Student: The target is a bacterial cytotoxin, with this sequence: MLEFAFTRSFQKSLKRLHSHEKVAIQREVDSFMLAMDVRQVPTGFGLKKLGSDLWEFRADLPIRVLFQWDKRTITFLFVGNHNEVQRFLKHYQ

The starting design is a 93-residue minibinder: PLSEKVQRVIREVVAKYEPEMKARVLEEAFRINPAEGKYYLDISLAWRIVRGYLDEFVSEKGERLTRREYAQVLQGLSHVAFDAVYDVILNSD

How does it sit on the target?

Tutor: The structures and all effects on binding are a computational model's best guesses, not measurements. The binder's second strand pairs with a target strand, its Tyr39 and Leu41 making backbone hydrogen bonds to the target's Phe6 and Phe4. Its second helix places Ile43 against the target's Phe4, Met33, Leu34 and Asp37. Its third helix gathers His79, Phe82 and Tyr86 around the target's Asp30, then continues through Ile89 and Leu90 to the target helix bearing Gln11, Leu14 and Lys15.

Student: The binder's Phe82 rests on the target's Asp30 and Leu34. Would Phe82His compromise the hold?

Tutor: Unlikely; the predicted hold stays about the same, so the starting design remains the current lead. Histidine hydrogen-bonds to Asp30 but leaves Leu34, and the binder's Ser92 gains a backbone hydrogen bond to the target's Gln11. The polar gains may offset the lost packing.

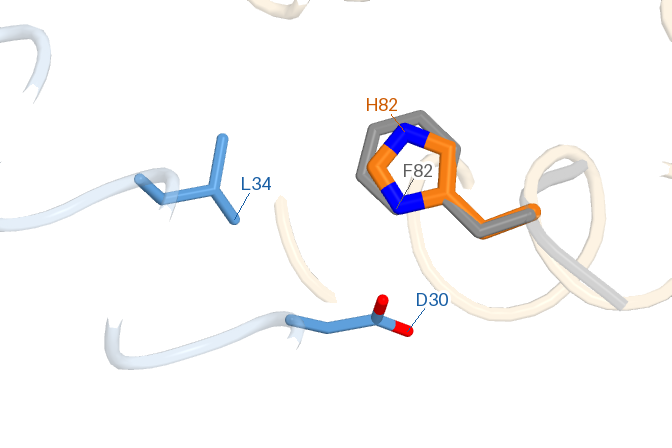
Phe82His beside the target's Asp30 and Leu34, with the old side chain gray, the new one orange and target residues blue. Here and below, any dashes link polar atoms that lie close in one sampled model; the text goes by what most predictions agree on, which may be fewer bonds.

Student: Gly37, in the binder's second strand, only grazes the target's Phe6, Thr7, Arg8 and Gln11. Does Gly37Gln help or hurt?

Tutor: It helps predicted binding, and this variant becomes the current lead. Gln37 forms a backbone-to-backbone hydrogen bond with Arg8, extending the strand pairing. Glycine has the same backbone groups but is very flexible, so glutamine probably helps by favoring the extended shape.

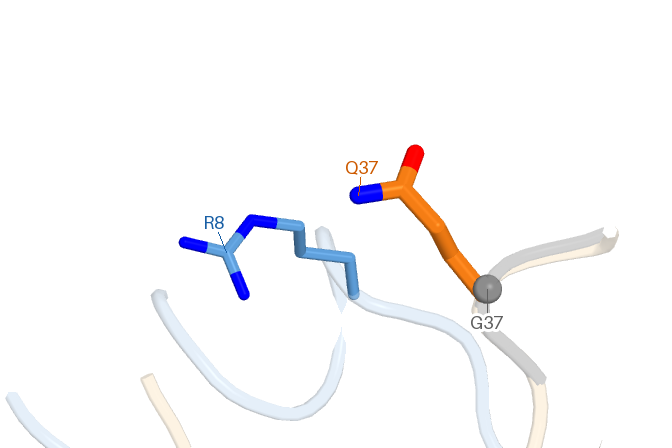
Gly37Gln beside the target's Arg8.

Student: The binder's His79 lies against the target's Arg27 and Asp30, hydrogen-bonding to the latter. What is the net effect of His79Leu?

Tutor: A net loss in predicted binding. Leucine still touches Asp30 but cannot hydrogen-bond through its side chain, which probably leaves that charge less well satisfied. Hydrogen bonds from the binder's Gln75 to the target's Ser31, and from the binder's Tyr86 to the target's Gln26 backbone, also disappear.

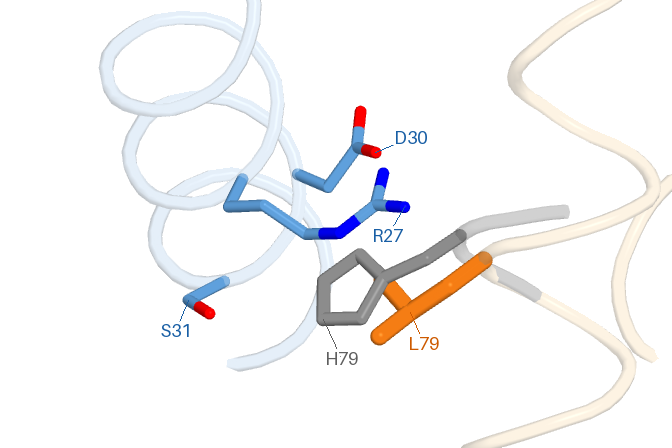
His79Leu with the target's Arg27, Asp30 and Ser31.

Student: The binder's Tyr86 contacts the target's Gln26 and Asp30, hydrogen-bonding to both. Does Tyr86His strengthen or weaken the complex?

Tutor: It weakens the modelled complex. Histidine keeps the bond to Asp30 and still touches Gln26, but loses the bond to Gln26's backbone and the packing against Asp30. The smaller ring seems too short to do everything tyrosine does.

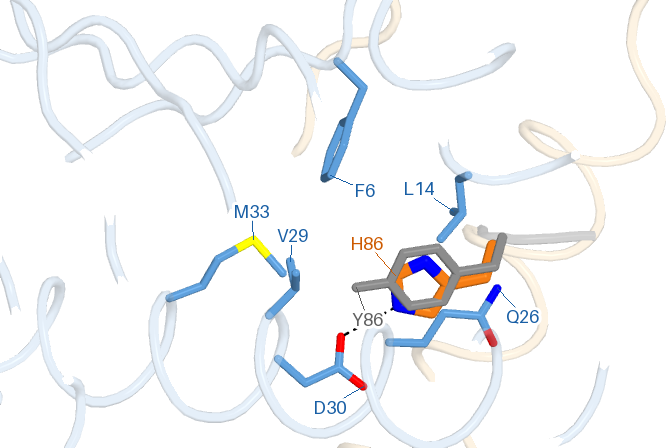
Tyr86His among target residues including Gln26, Val29 and Asp30.

Student: The binder's Tyr39 pairs with the target's Phe6 and leans against it. How should the Tyr39Phe variant rank against the current lead?

Tutor: Above it in predicted binding, so Phe39 is carried forward alongside Gln37. It keeps both interactions with Phe6 and touches the target's Gln11, as tyrosine does in the starting design. The contacts change little; perhaps the hydroxyl is costly to shield from water here.

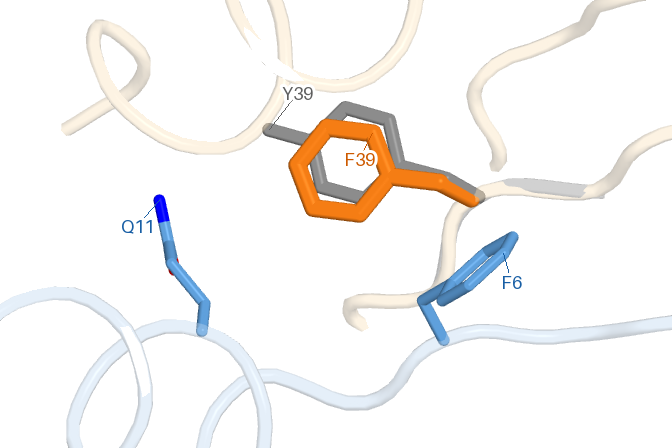
Tyr39Phe with the target's Phe6 and Gln11.

Student: The binder's Leu41 pairs with the target's Phe4 and touches its Met33. Would Leu41Trp compromise the hold?

Tutor: Yes, and the predicted loss is large. Tryptophan keeps those interactions and adds packing against the target's Phe4 and Phe6. However, the binder's Gln75, His79 and Phe82 lose interactions with the target's Ser31, Asp30 and Leu34, respectively. The bulky ring may wedge the third helix away.

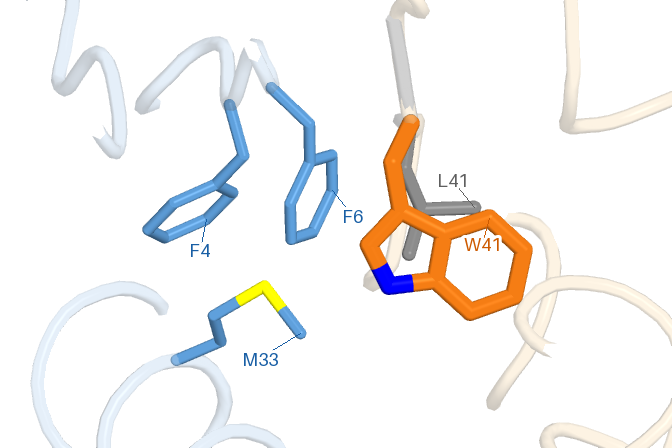
Leu41Trp with the target's Phe4, Phe6 and Met33.

Student: Staying with that leucine beside the target's Met33, does Leu41Lys help or hurt?

Tutor: It hurts predicted binding badly. The binder cannot be placed reliably, so there are no new contacts to interpret. Burying a charge among hydrophobic side chains is a plausible cause.

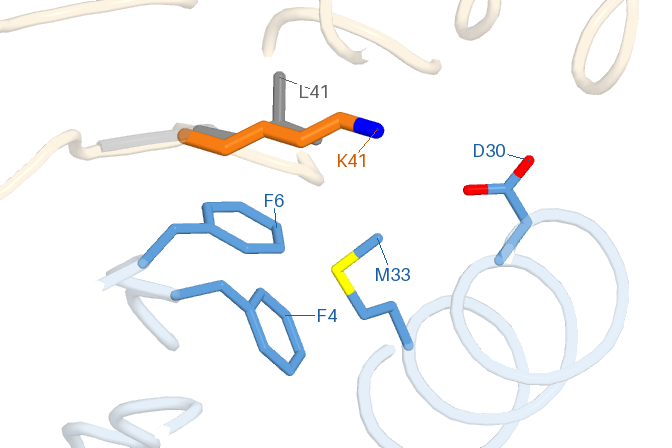
Leu41Lys with the target's Phe4, Phe6, Asp30 and Met33.

Student: Ser44, in the binder's second helix, touches the target's Met1 and hydrogen-bonds to its Asp37. What is the net effect of Ser44Thr?

Tutor: Essentially none is predicted, so serine stays. Threonine keeps both interactions, presumably because it also offers a hydroxyl. The binder's Phe39 slips off the target's Gln11 without evident cost.

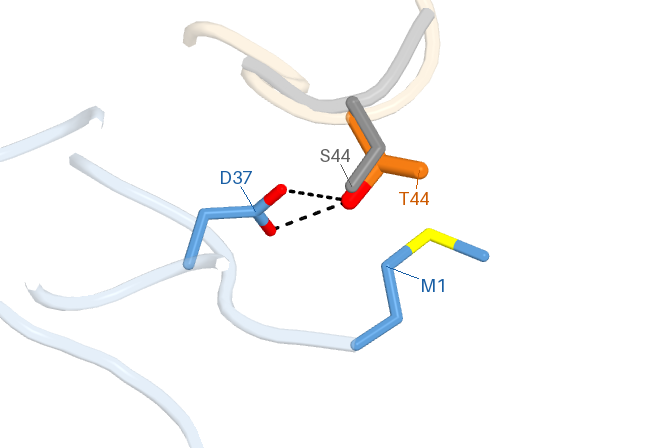
Ser44Thr with the target's Met1 and Asp37.

Student: Next door, the binder's Ile43 now touches the target's Phe4, Met33 and Asp37. Does Ile43Val strengthen or weaken the complex?

Tutor: It strengthens the modelled complex, and Val43 joins the current lead. Valine keeps those neighbors and also reaches the target's Leu34, while the binder's Phe82 gains contact with Met33. Trimming one carbon may let the surfaces settle closer together.

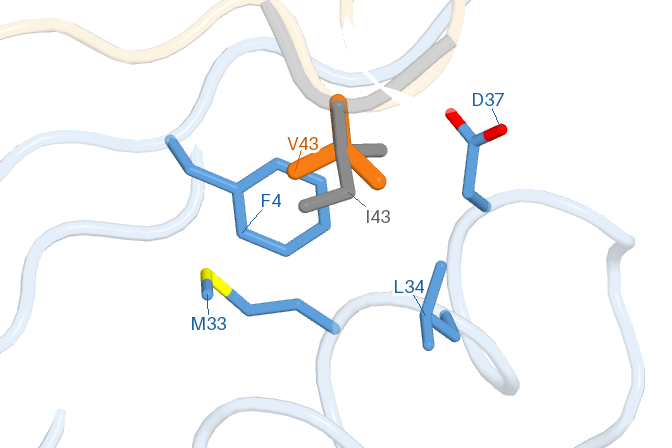
Ile43Val with the target's Phe4, Met33, Leu34 and Asp37.

Student: The binder's Ile89 sits against the target's Phe6 and Gln11, with a backbone hydrogen bond to Gln11. Where should Ile89Glu rank?

Tutor: Below the current lead in predicted binding. Glutamate trades those contacts for a salt bridge with the target's Lys15. The binder's Leu90 also shifts from the target's Leu14, Lys15 and Lys22 to its Arg8 and Gln11. The charge pair apparently cannot repay the disturbed hydrophobic packing.

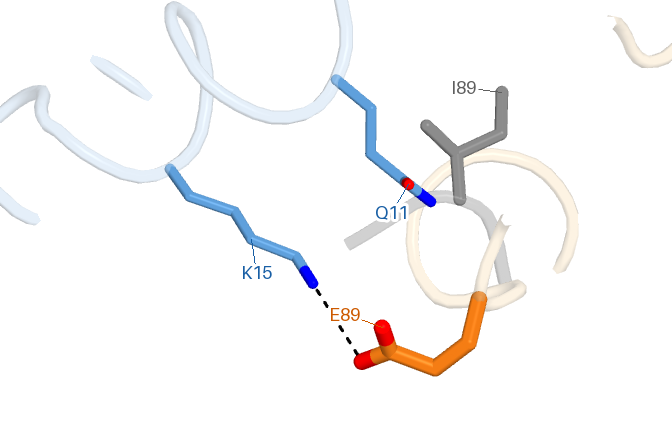
Ile89Glu with the target's Gln11 and Lys15, the old binder overlaid on the new pose.

Student: The binder's Phe82 now covers the target's Asp30, Met33 and Leu34. Would Phe82Arg compromise the hold?

Tutor: Yes, the hold is expected to loosen. Arginine forms a salt bridge with Asp30 but abandons Met33 and Leu34, and the binder's Val43 loses Leu34 too. Histidine is tolerated here in the starting design, so the trouble may be arginine's length and charge beside a hydrophobic patch.

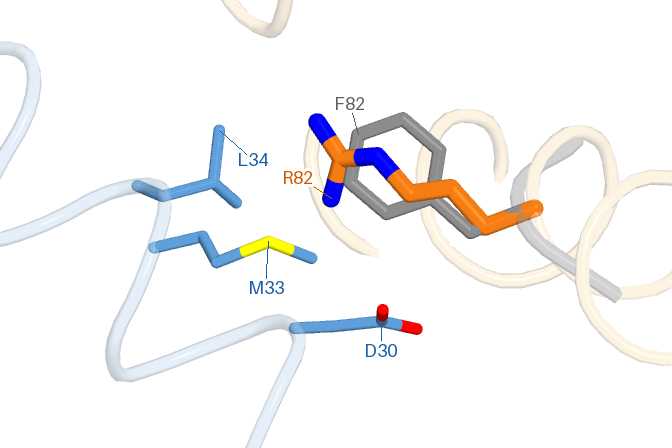
Phe82Arg with the target's Asp30, Met33 and Leu34.

Student: Ser92, in the binder's tail, makes backbone hydrogen bonds to the target's Gln11 and Lys15. Does Ser92Tyr help or hurt?

Tutor: Neither, by the prediction. Tyrosine keeps the Gln11 bond, drops the Lys15 bond and leans on the target's Arg8. The binder's Phe39 swaps Gln11 for Arg8, and its Leu90 leaves the target's Lys22. Gains and losses seem to cancel, and serine stays.

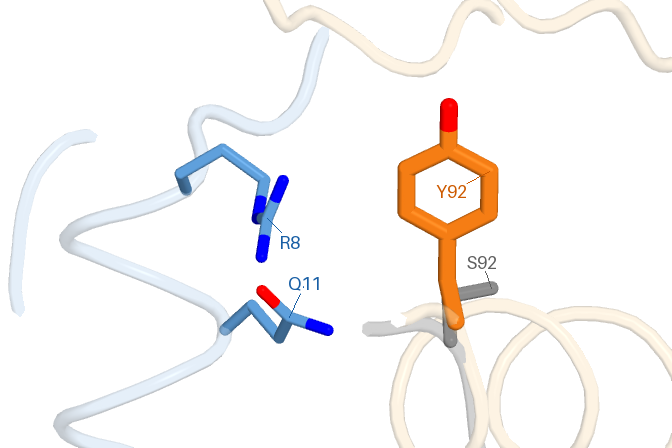
Ser92Tyr with the target's Arg8 and Gln11.

Student: Asp83, in the binder's third helix, forms a salt bridge with the target's Arg27. What is the net effect of Asp83Arg?

Tutor: No real change in computed binding. The bridge disappears, and arginine merely brushes the target's Gln26. The original pair probably contributes little, as is common where water competes for charged groups.

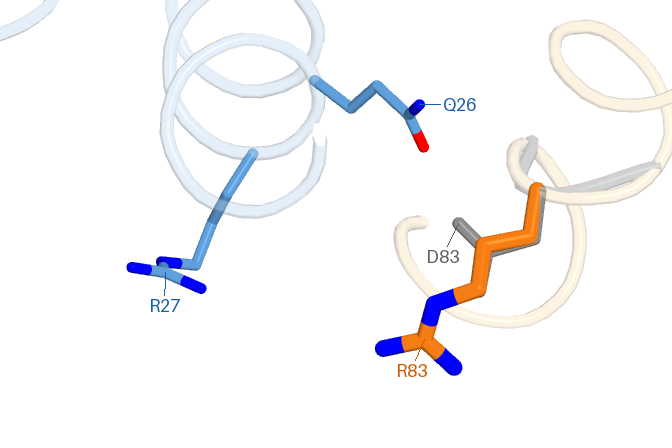
Asp83Arg with the target's Gln26 and Arg27.

Student: The binder's Leu90 nestles among the target's Leu14, Lys15 and Lys22. Does Leu90Phe strengthen or weaken the complex?

Tutor: It is predicted to weaken it. Phenylalanine touches both lysines and makes a backbone hydrogen bond to Lys15, but loses Leu14. The flat ring may be unable to reach the hydrophobic spot that branched leucine fits.

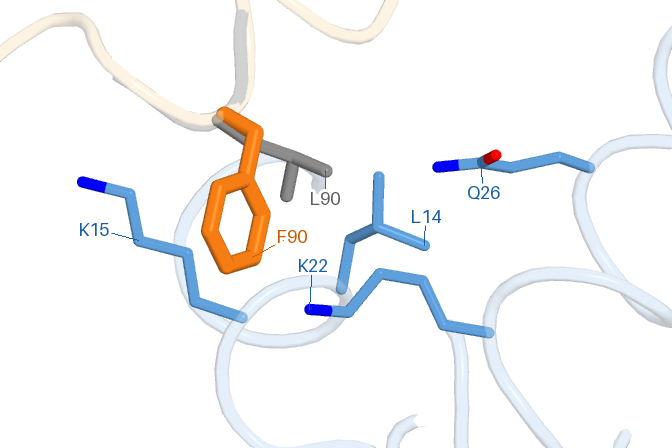
Leu90Phe with the target's Leu14, Lys15, Lys22 and Gln26.

Student: Tyr40, on the binder's pairing strand, lies across the target's Glu3 and Ala5. How should Tyr40Trp rank?

Tutor: About level with the current lead in predicted binding. Tryptophan also reaches the target's Phe4 and Thr73, and the binder's Leu41 and Trp47 gain packing. But the binder's Arg31 loses its salt bridge with Glu3, and its Lys38 leaves the target's Thr7, which may even out the exchange.

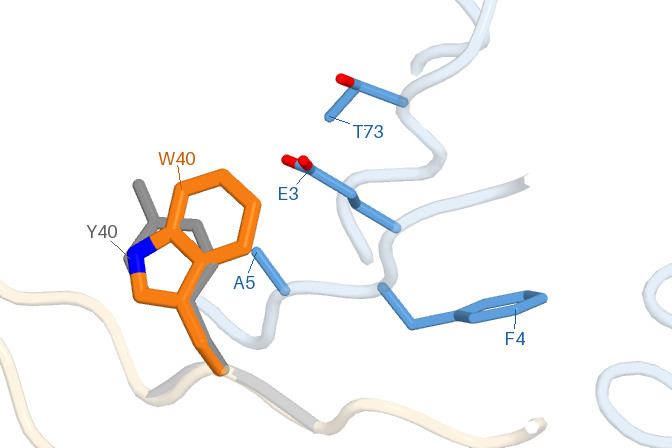
Tyr40Trp with the target's Glu3, Phe4, Ala5 and Thr73.

Student: Back at the binder's Asp83, paired with the target's Arg27, would Asp83Glu compromise the hold?

Tutor: Unlikely; the modelled hold stays much the same. Glutamate keeps the charge yet hardly meets Arg27, again suggesting that this salt bridge is dispensable. Aspartate stays.

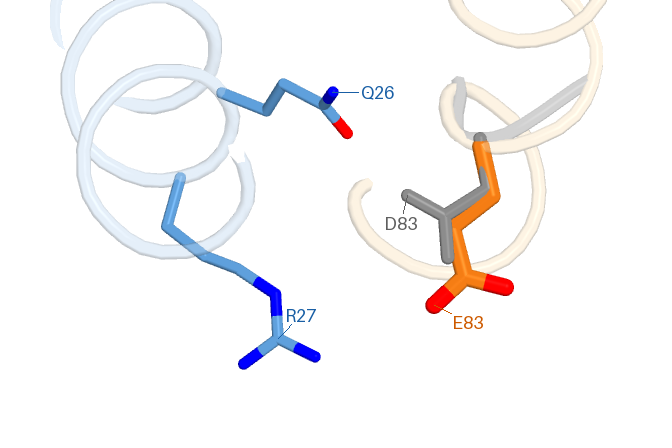
Asp83Glu with the target's Gln26 and Arg27.

Student: The binder still has Tyr40 over the target's Glu3 and Ala5. Does Tyr40His help or hurt?

Tutor: Neither, in terms of predicted binding. Histidine touches only Ala5, and the bridge from the binder's Arg31 to Glu3 is lost. With larger and smaller rings faring alike, this position seems to demand no precise fit.

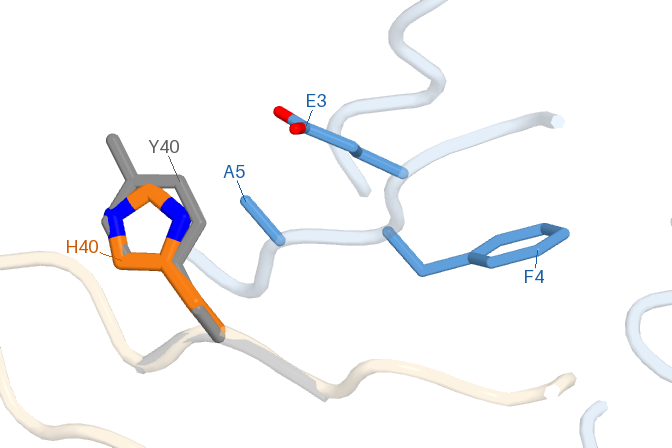
Tyr40His with the target's Glu3, Phe4 and Ala5.

Student: Return to the binder's Ile89, against the target's Phe6 and Gln11. What is the net effect of Ile89Tyr?

Tutor: A large net loss in predicted binding. Tyrosine retains only the backbone hydrogen bond to Gln11. The binder's Leu90 moves onto Phe6, leaving the target's Leu14, Lys15 and Lys22. As with glutamate, replacing isoleucine appears to unseat this end of the helix, here perhaps through bulk.

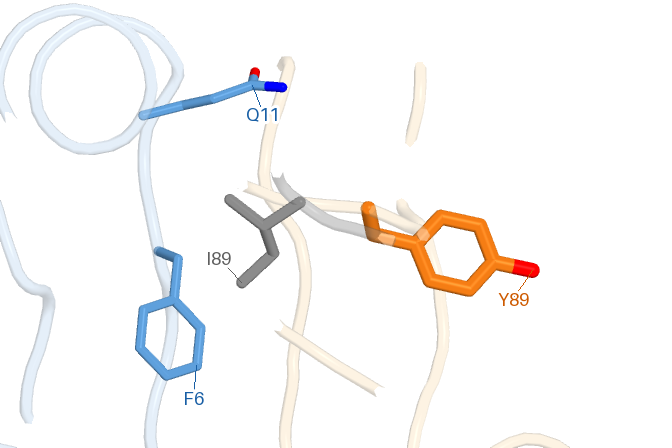
Ile89Tyr with the target's Phe6 and Gln11.

Student: Which design comes out best overall?

Tutor: The variant carrying Gly37Gln, Tyr39Phe and Ile43Val. Its predicted binding is far better than the starting design's, and its interface is modelled with confidence.

Its sequence is: PLSEKVQRVIREVVAKYEPEMKARVLEEAFRINPAEQKFYLDVSLAWRIVRGYLDEFVSEKGERLTRREYAQVLQGLSHVAFDAVYDVILNSD

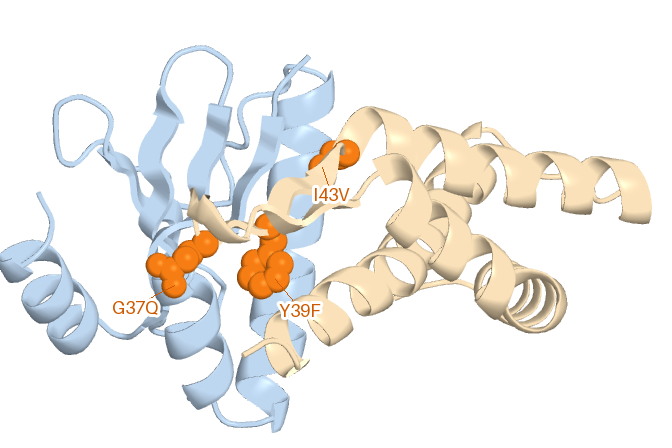
The whole final complex, with the target pale blue, the binder pale orange and the side chains changed by Gly37Gln, Tyr39Phe and Ile43Val as orange spheres.

Student: So what does this target want from a binder?

Tutor: The predictions favor a strand that pairs with the target's Phe4, Phe6 and Arg8 through binder positions 41, 39 and 37. They prefer leucine at 41, phenylalanine over tyrosine at 39, and glutamine over flexible glycine at 37.

They also favor modestly sized hydrophobic side chains on the binder's helices: Val43 against the target's Met33 and Leu34, Ile89 against its Phe6, and Leu90 against its Leu14. Around the target's Asp30, they favor the binder's hydrogen-bonding His79 and Tyr86, with a ring at 82. Binder positions 40, 44, 83 and 92 tolerate the mutations tried.

What the predictions discourage is extra bulk at binder positions 41, 89 and 90, charge at 41, 82 and 89, and giving up hydrogen bonds at 79 and 86. On this surface, a new salt bridge is not expected to make up for losing a snug hydrophobic fit.